# Residue replacements in a minibinder against a Nostoc pentapeptide repeat protein

The starting design was an 84-residue minibinder, modelled with its N-terminal loop, first strand and second helix against loops near the C-terminal end of the target sequence. The target was a pentapeptide repeat-containing protein from Nostoc, possibly a single domain of it.

Target sequence: MDAEELLDKYAAGERNFHSENLSEENLKGADLCEIDLYGANSAGVDLSGANLTQAKLNSTNLTKAFLTDTKLSSISASSAIFAWTDLNGADLSWSTLNSANLNHANLEQANLIGVDLSSAKLFMQT

Starting design: DSKRPLPIKVTIDDEVIIEARPGKGGKVEIYVPDFDEVYVVSSDEEAEEAVNKAVDLYEDLSEEEKENVKKIMIAAAKSLLAYQ

Modelled complex:
């Protein structure tokens, strides 16, 4: 699914994008609040400046994604993969990232208030 | 405020190794359970220094592991300082 198709379906009211392949798509600045990306492949996606408030990102692959200045408040992201992700300036406030992989993630200037990082993986899984 | 920030904890093998939590007077506490150490910080610079010291107590962690934990806990401590 490319970015144009995703945005068209989202504008039509679709929220369920389970297991979709969005790898390397350009979604910079998009309004995607409450989107459900459970199990999606979003590796290398550009979501910089996007609004993902209250999104469901559980088990989503975001390896090497660009998430700079992204609104990620109140998300559910248990077991999500944020390895090598650029989260500089991202708002992750009140989010659930338990068991998430944050190895090599750039969290400079990120807002982590109220975040749940229990059992987060800070190392490569073998 | 309607939400009180929870402590932000990093765990390894289901054990908390370091915790950032609200302290008194707008300060932040960096707690290291295994060493019963508490660092009280009131600025971003103090938070960076305290987290670096706290994580470095864990000699069994690799340099990559320490770097990842430090990055997360520094961001957590700064978030708590800015919230207060």

In the binder's loop, Lys3 lay against target Trp94 and Pro5 against target Ile113. Along the strand, Ile8, Val10 and Ile12 met target Leu112, Leu122 and Phe123, respectively. The helix ran from Glu64, beside target His104, to Leu80 and Tyr83, beside target Ile113, crossing several target leucines on the way.

All structures and effects on binding were computed rather than measured, and reflect a prediction model's assessment of the interface. Each trial made replacements in the best binder so far, called the parent, and was compared with it.

## Trial 1: serine in place of Ile8, proline in place of Ile12, phenylalanine in place of Leu80

Binder Ile8, Ile12 and Leu80 had rested against target Leu112, Phe123 and Ile113, respectively. The variant ranked far lower and was dropped. It could not be placed reliably on the target. Serine removes hydrophobic surface and proline can disrupt a strand, so either may have contributed, but the replacements were not tested separately.

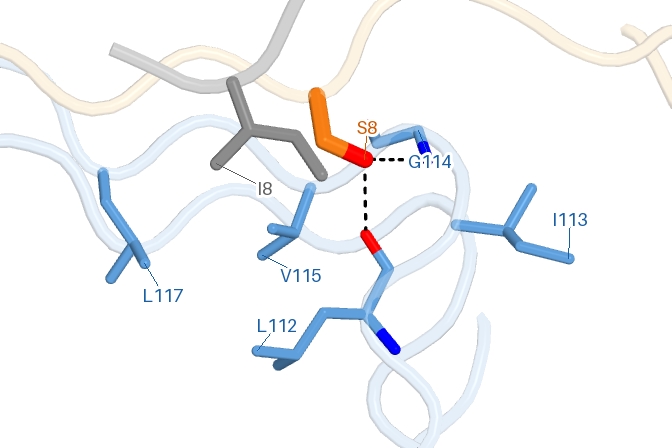
Serine (orange) in place of binder Ile8 (gray), with target Leu112, Ile113, Val115 and Leu117 in blue. These views use one predicted model apiece and draw its polar contacts as dashes; some don't hold up in repeat predictions, and the text doesn't count them.

## Trial 2: glutamate in place of Arg4

Arg4, in the binder's loop, had only grazed target Trp94. Reversing its charge left predicted binding about the same, and the parent was kept. Glu4 was equally peripheral, although binder Val10 lost its contact with target Leu122. Charge probably mattered little so far out on the rim.

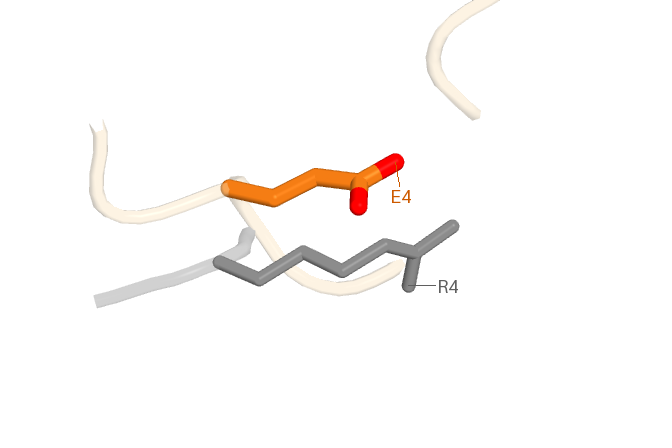
Glutamate in place of binder Arg4, with no target residue near enough to be drawn.

## Trial 3: tyrosine in place of Leu6, glutamine in place of Ile8

Leu6 in the binder's loop had no consistent partner, while Ile8 on the strand touched target Leu112. The variant ranked level with the parent and was not adopted. Tyr6 also found no steady partner, Gln8 merely brushed target Leu112 and its neighbours, and binder Ile12 gained a contact with target Leu122. Position 8 may tolerate a polar residue, or small gains and losses may have cancelled.

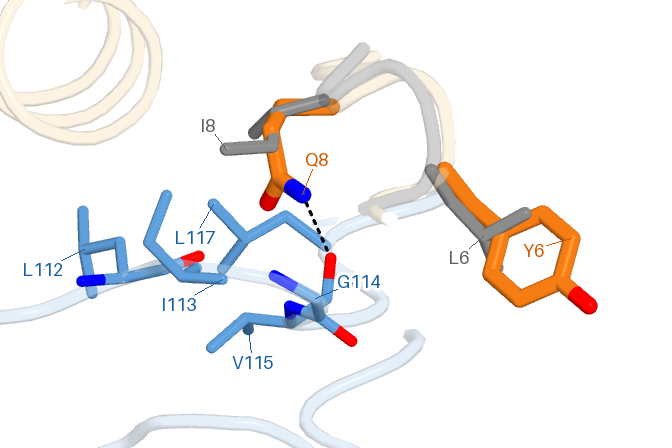
Glutamine in place of binder Ile8 and tyrosine in place of Leu6, with target Leu112 through Val115 and Leu117.

## Trial 4: proline in place of Leu6

Only binder Leu6, which lacked a steady target contact, was replaced. The change was predicted to boost binding greatly, and the variant became the parent. Pro6 nestled against target Trp94 and Gly114, while binder Lys3, Val10 and Glu64 lost their packing against target Trp94, Leu122 and His104, respectively. Proline restricts the backbone and its ring sits well against aromatic side chains, so it may have both steadied the loop and fitted the tryptophan, which neither leucine nor tyrosine had engaged.

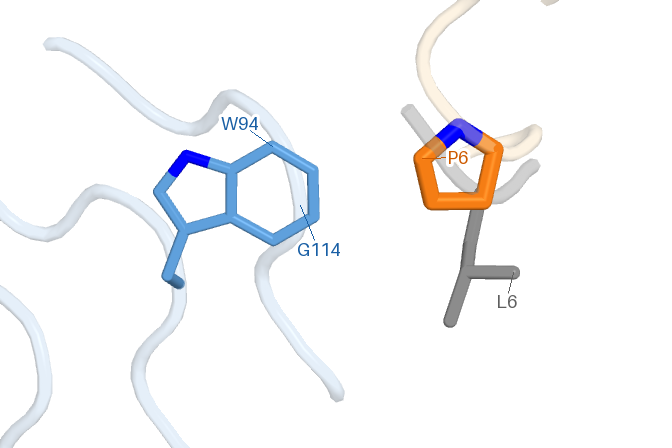
Proline in place of binder Leu6, with target Trp94 and Gly114.

## Trial 5: histidine in place of Asn68, leucine in place of Ile72

On the binder's helix, Asn68 had hydrogen-bonded to target Asn103 and the backbone of His104 and Leu122, and Ile72 had touched target Leu102. The pair ranked lower and was discarded. His68 kept the backbone bonds, but neither it nor binder Glu64 still bonded to target Asn103. Leu72 shifted to target Leu107, Leu117 and Leu122. The lost polar contacts may have outweighed packing gained here and elsewhere, although neither replacement could be singled out.

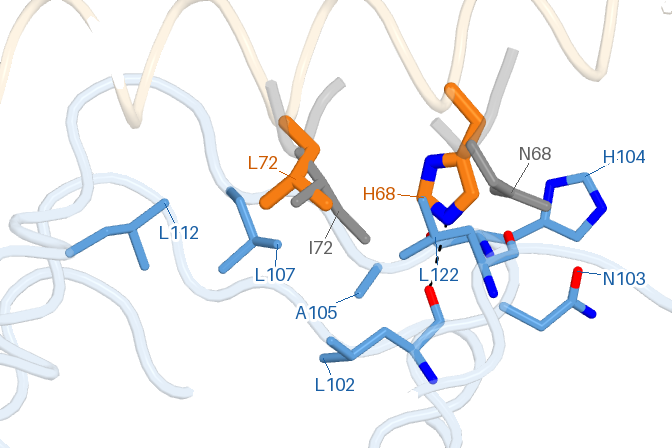
Histidine in place of binder Asn68 and leucine in place of Ile72, with target Leu102, Asn103, His104, Leu107 and Leu122.

## Trial 6: aspartate in place of Glu65, arginine in place of Leu80, glutamate in place of Tyr83

Binder Glu65 had leaned on target Phe123, while Leu80 and Tyr83, at the other end of the helix, covered target Ile113. These replacements were predicted to diminish binding sharply, and the parent stood. No dependable binding arrangement emerged. Surrounding the nonpolar Ile113 with charged groups, which are costly to remove from water, was a plausible cause, though the shorter Asp65 could have contributed.

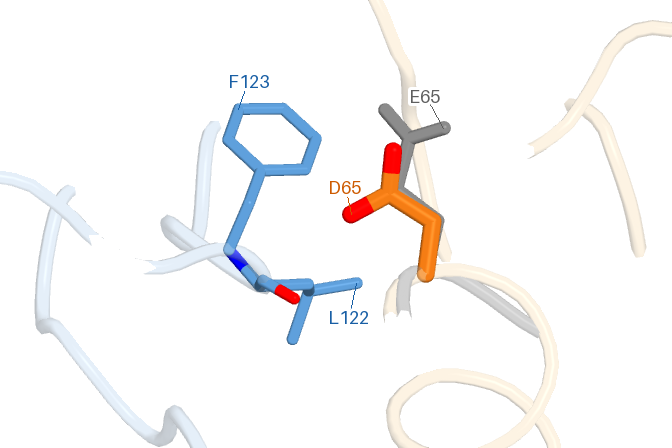
Aspartate in place of binder Glu65, overlaid on the parent's pose, with target Leu122 and Phe123.

## Trial 7: lysine in place of Ile72, glycine in place of Ala76, phenylalanine in place of Leu80

Along the binder's helix, Ile72 had met target Leu102, Ala76 had skimmed Leu112, and Leu80 had touched Ile113. The variant ranked far below the parent and was set aside. Its position on the target was uncertain. Lysine would put a charge among the target's leucines, glycine tends to loosen helices, and phenylalanine adds bulk, so any of them could have been responsible.

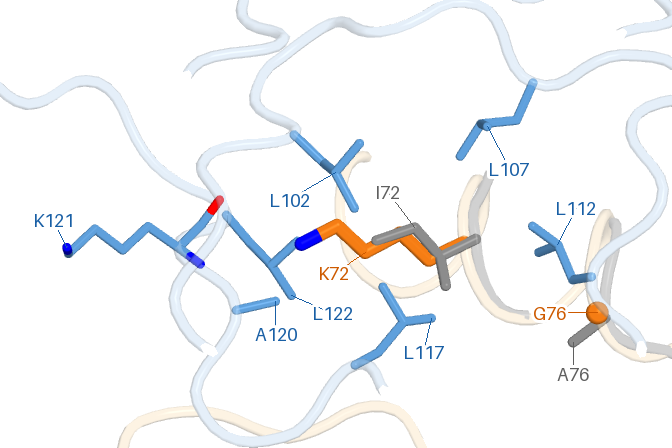
Lysine in place of binder Ile72 and glycine in place of Ala76, overlaid on the parent's pose, with target Leu102, Leu107, Leu112, Leu117 and Leu122.

## Trial 8: lysine in place of Ser2, aspartate in place of Thr11, valine in place of Ile72

Binder Ser2, in the loop, had no steady partner. Thr11 on the strand had hydrogen-bonded to the backbone of target Ser119, and Ile72 on the helix had contacted target Leu102. The combination ranked higher, and all three replacements were carried forward.

Lys2 remained unengaged, Asp11 kept the backbone bond, and Val72 settled against target Leu122. Binder Glu64 and Asn68 gave up some contacts with target Asn103 and His104. The smaller valine may have eased the fit of the helix, or aspartate may have suited the nearby target serines, but this trial did not separate the effects.

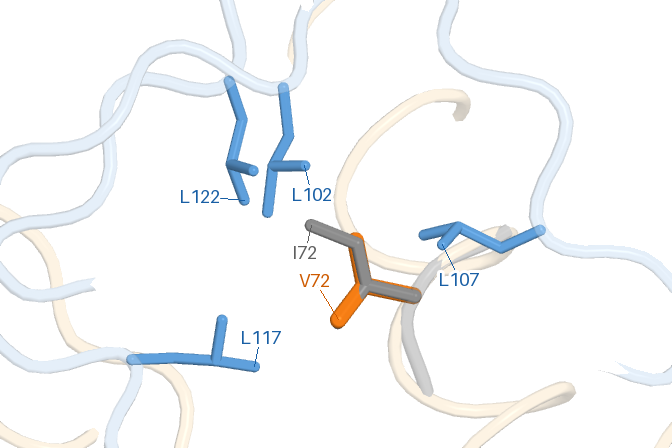
Valine in place of binder Ile72, with target Leu102, Leu107, Leu117 and Leu122.

## Trial 9: glutamate in place of Asn68, valine in place of Ala75

On the parent's helix, Asn68 had hydrogen-bonded to target Asn103 and the Leu122 backbone, while Ala75 scarcely reached target Leu107, Ala110 and Leu112. Together the replacements were predicted to boost binding, giving a new parent. Glu68 lost those hydrogen bonds but lay along target Leu122 and Phe123, and Val75 made firm contact with target Ala110 and Leu112. Fuller coverage of this hydrophobic surface probably explained the gain, with the share of each replacement unknown.

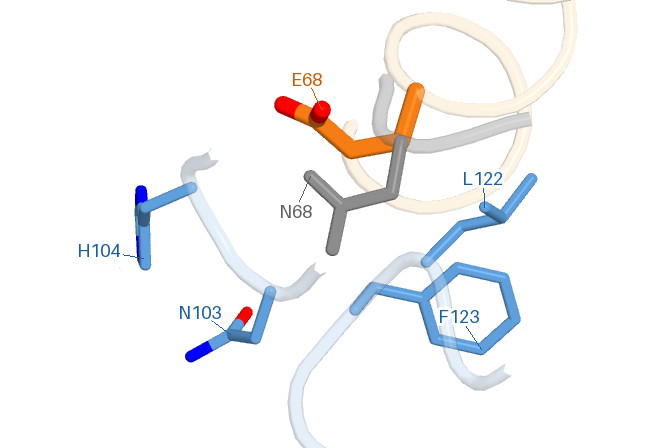
Glutamate in place of binder Asn68, with target Asn103, His104, Leu122 and Phe123.

## Trial 10: leucine in place of Ile8, serine in place of Asp14

Binder Ile8 had sat against target Leu112, and Asp14, in the loop after the strand, had hydrogen-bonded to target Ser119. The variant ranked much lower and was not kept. Leu8 contacted target Leu117 instead, Ser14 had no lasting contact, and binder Asp11 no longer rested against target Ser118. Since glutamine at position 8 had been tolerated in trial 3, the losses at the target serines were a reasonable suspect, but a poor leucine fit remained possible.

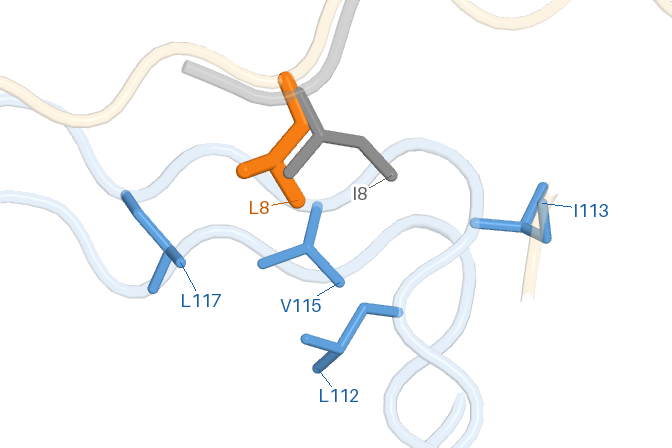
Leucine in place of binder Ile8, with target Leu112, Ile113, Val115 and Leu117.

## Trial 11: glutamate in place of Pro5, lysine in place of Glu68, arginine in place of Tyr83

In the binder's loop, Pro5 had bridged target Trp94 and Ile113. On the helix, Glu68 had touched target Leu122 and Phe123, and Tyr83 had touched Ile113. Predicted binding diminished steeply, so the parent was retained. The modelled complex was too uncertain to assign contacts. Trading two rings around the hydrophobic Ile113 for charged side chains may have been costly, as may the charge reversal at position 68.

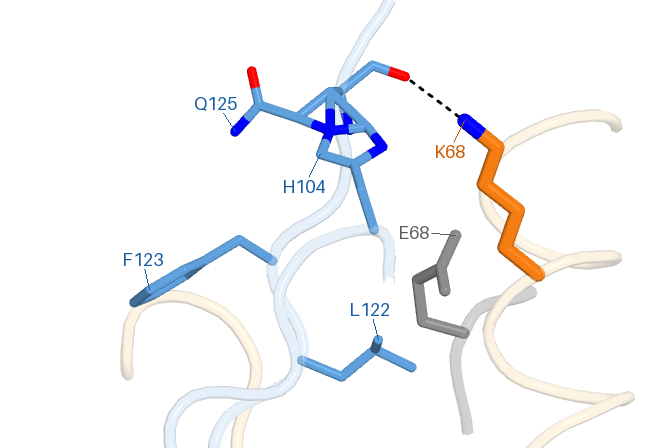
Lysine in place of binder Glu68, with target His104, Leu122, Phe123 and Gln125.

## Trial 12: asparagine in place of Asp11

On the parent's strand, Asp11 had rested against target Ser118 and hydrogen-bonded to the Ser119 backbone. Its neutral counterpart ranked lower, and aspartate stayed. Asn11 made only glancing contact with target Leu117 through Ala120. Because the two side chains are nearly the same size, the result pointed to the carboxylate, a strong hydrogen-bond acceptor, as the useful feature.

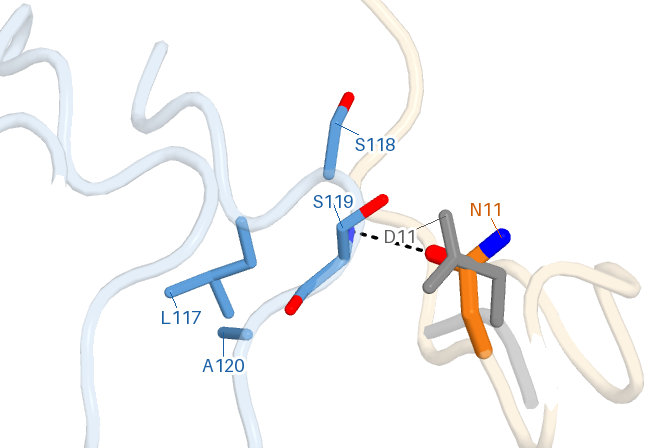
Asparagine in place of binder Asp11, with target Leu117, Ser118, Ser119 and Ala120.

## Trial 13: leucine in place of Pro5, leucine in place of Val72, tyrosine in place of Ser79

Binder Pro5 had contacted target Trp94 and Ile113, and Val72 had met target Leu122. Ser79, further along the helix, had hydrogen-bonded to the backbone of target Ala110 and Leu112. The variant ranked far lower and was abandoned. It found no convincing seat on the target. Tyrosine was probably too large for a site where serine closely approached the target backbone, though the two leucines could have shared responsibility.

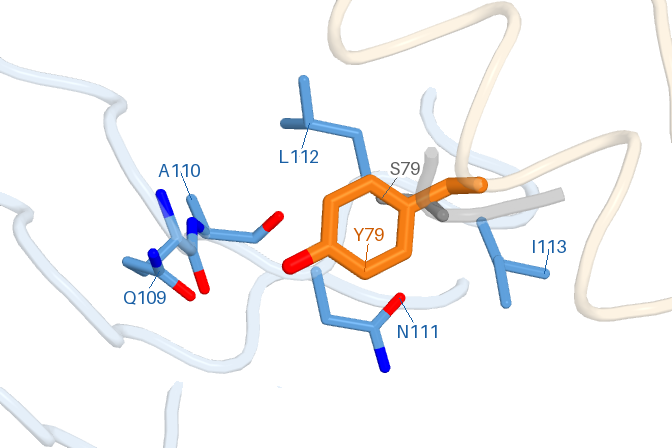
Tyrosine in place of binder Ser79, with target Gln109 through Ile113.

## Trial 14: threonine in place of Asp11

This replacement restored the starting residue where binder Asp11 had engaged target Ser118 and Ser119. It was predicted to diminish binding and was not adopted. Thr11 kept the bond to the Ser119 backbone but lacked the packing against Ser118. That bond alone therefore seemed insufficient to match aspartate, which had probably contributed to the gain in trial 8.

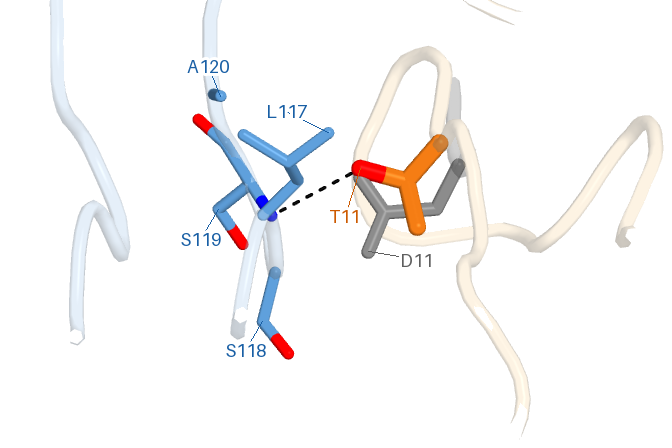
Threonine in place of binder Asp11, with target Leu117 through Ala120.

## Trial 15: histidine in place of Lys3, methionine in place of Val72

Lys3 in the binder's loop had lain against target Trp94, and Val72 on the helix against target Leu122. The ranking was essentially unchanged, and the parent remained. His3 made no steady contact, whereas Met72 reached target Leu107, Leu117 and Leu122. The leucine patch apparently had room for a longer, flexible nonpolar side chain, although opposing effects of the two replacements may have balanced.

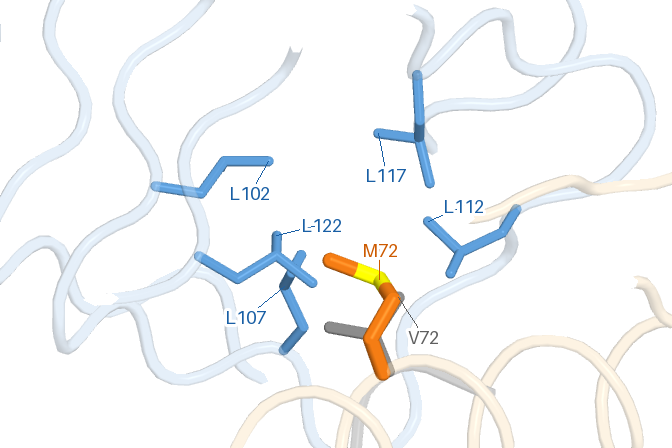
Methionine in place of binder Val72, with target Leu102, Leu107, Leu112, Leu117 and Leu122.

## Trial 16: phenylalanine in place of Glu68, methionine in place of Tyr83

On the binder's helix, Glu68 had covered target Leu122 and Phe123, and Tyr83 had touched target Ile113. The pair was predicted to diminish binding greatly and was discarded. Phe68 contacted target Leu102, Lys121 and Leu122 but not Phe123, while Met83 stayed on Ile113. Binder Val72 lost its contact with target Leu122. The new ring may have disturbed the neighbouring packing, or methionine may have been a poor substitute for tyrosine's broad face.

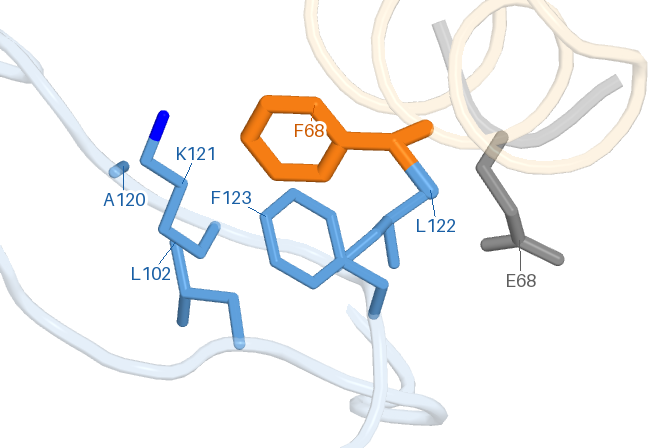
Phenylalanine in place of binder Glu68, with target Leu102, Lys121, Leu122 and Phe123.

## Trial 17: histidine in place of Asp11

Binder Asp11 had combined contact with target Ser118 and a hydrogen bond to the Ser119 backbone. Histidine ranked lower, leaving the parent in place. His11 still touched Ser118 but did not form the bond. Of the residues tried here, only aspartate made both interactions and only aspartate was negatively charged, and either feature could explain its advantage.

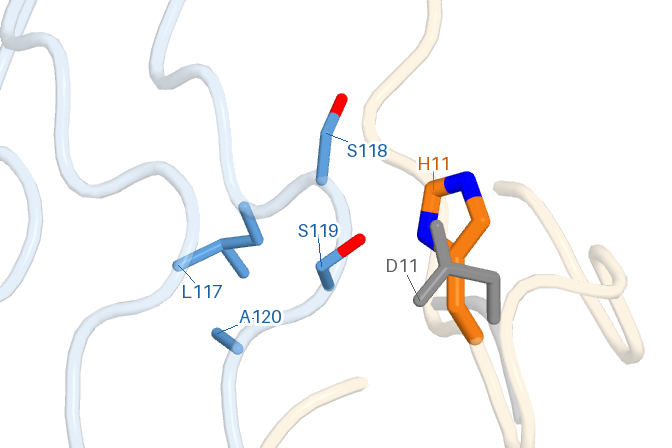
Histidine in place of binder Asp11, with target Leu117, Ser118, Ser119 and Ala120.

## The final design and what the predictions favored

The best design came from trial 9 and ranked far higher than the start, with a confidently predicted interface. It carried six new residues: Lys2, Pro6, Asp11, Glu68, Val72 and Val75.

Final design: DKKRPPPIKVDIDDEVIIEARPGKGGKVEIYVPDFDEVYVVSSDEEAEEAVNKAVDLYEDLSEEEKEEVKKVMIVAAKSLLAYQ

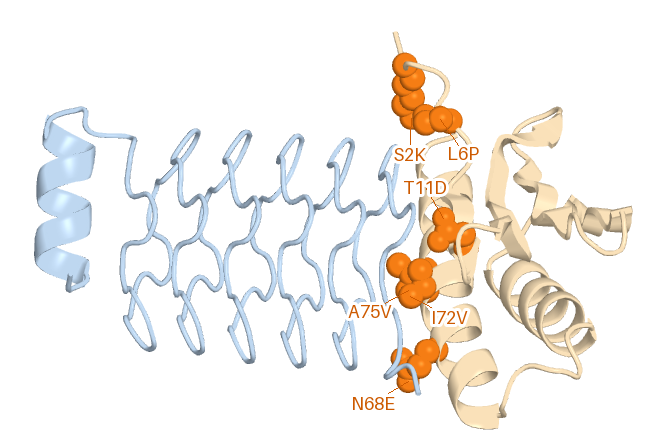
The whole final complex, with the target in pale blue, the binder in pale orange and side chains that differ from the start as orange spheres.

The predictions favored a binder that covered the target's hydrophobic loop surface and hydrogen-bonded to its exposed backbone. Single replacements gave the clearest evidence, supporting proline at binder position 6, against target Trp94 and Gly114, and aspartate at position 11, beside target Ser118 and Ser119.

The other preferences were inferred from contacts and combined replacements. On the binder's helix, the predictions favored glutamate at 68 along target Leu122 and Phe123, modest nonpolar side chains at 72 and 75 against the target leucines, and a small hydrogen-bonding serine at 79. Binder Pro5, Leu80 and Tyr83 gave target Ile113 a largely nonpolar cover. On the strand, the branched Ile8, Val10 and Ile12 met target Leu112, Leu122 and Phe123, with binder Asp14 bonding to target Ser119 just beyond. Binder positions 3 and 4 appeared more forgiving.

The predictions disfavored variants that placed charges around target Ile113 or at binder position 72, put aromatic bulk at 68 or 79, or weakened the contacts with the target serines. Variants with proline at strand position 12 or glycine at helix position 76 also fared poorly, although both carried other replacements.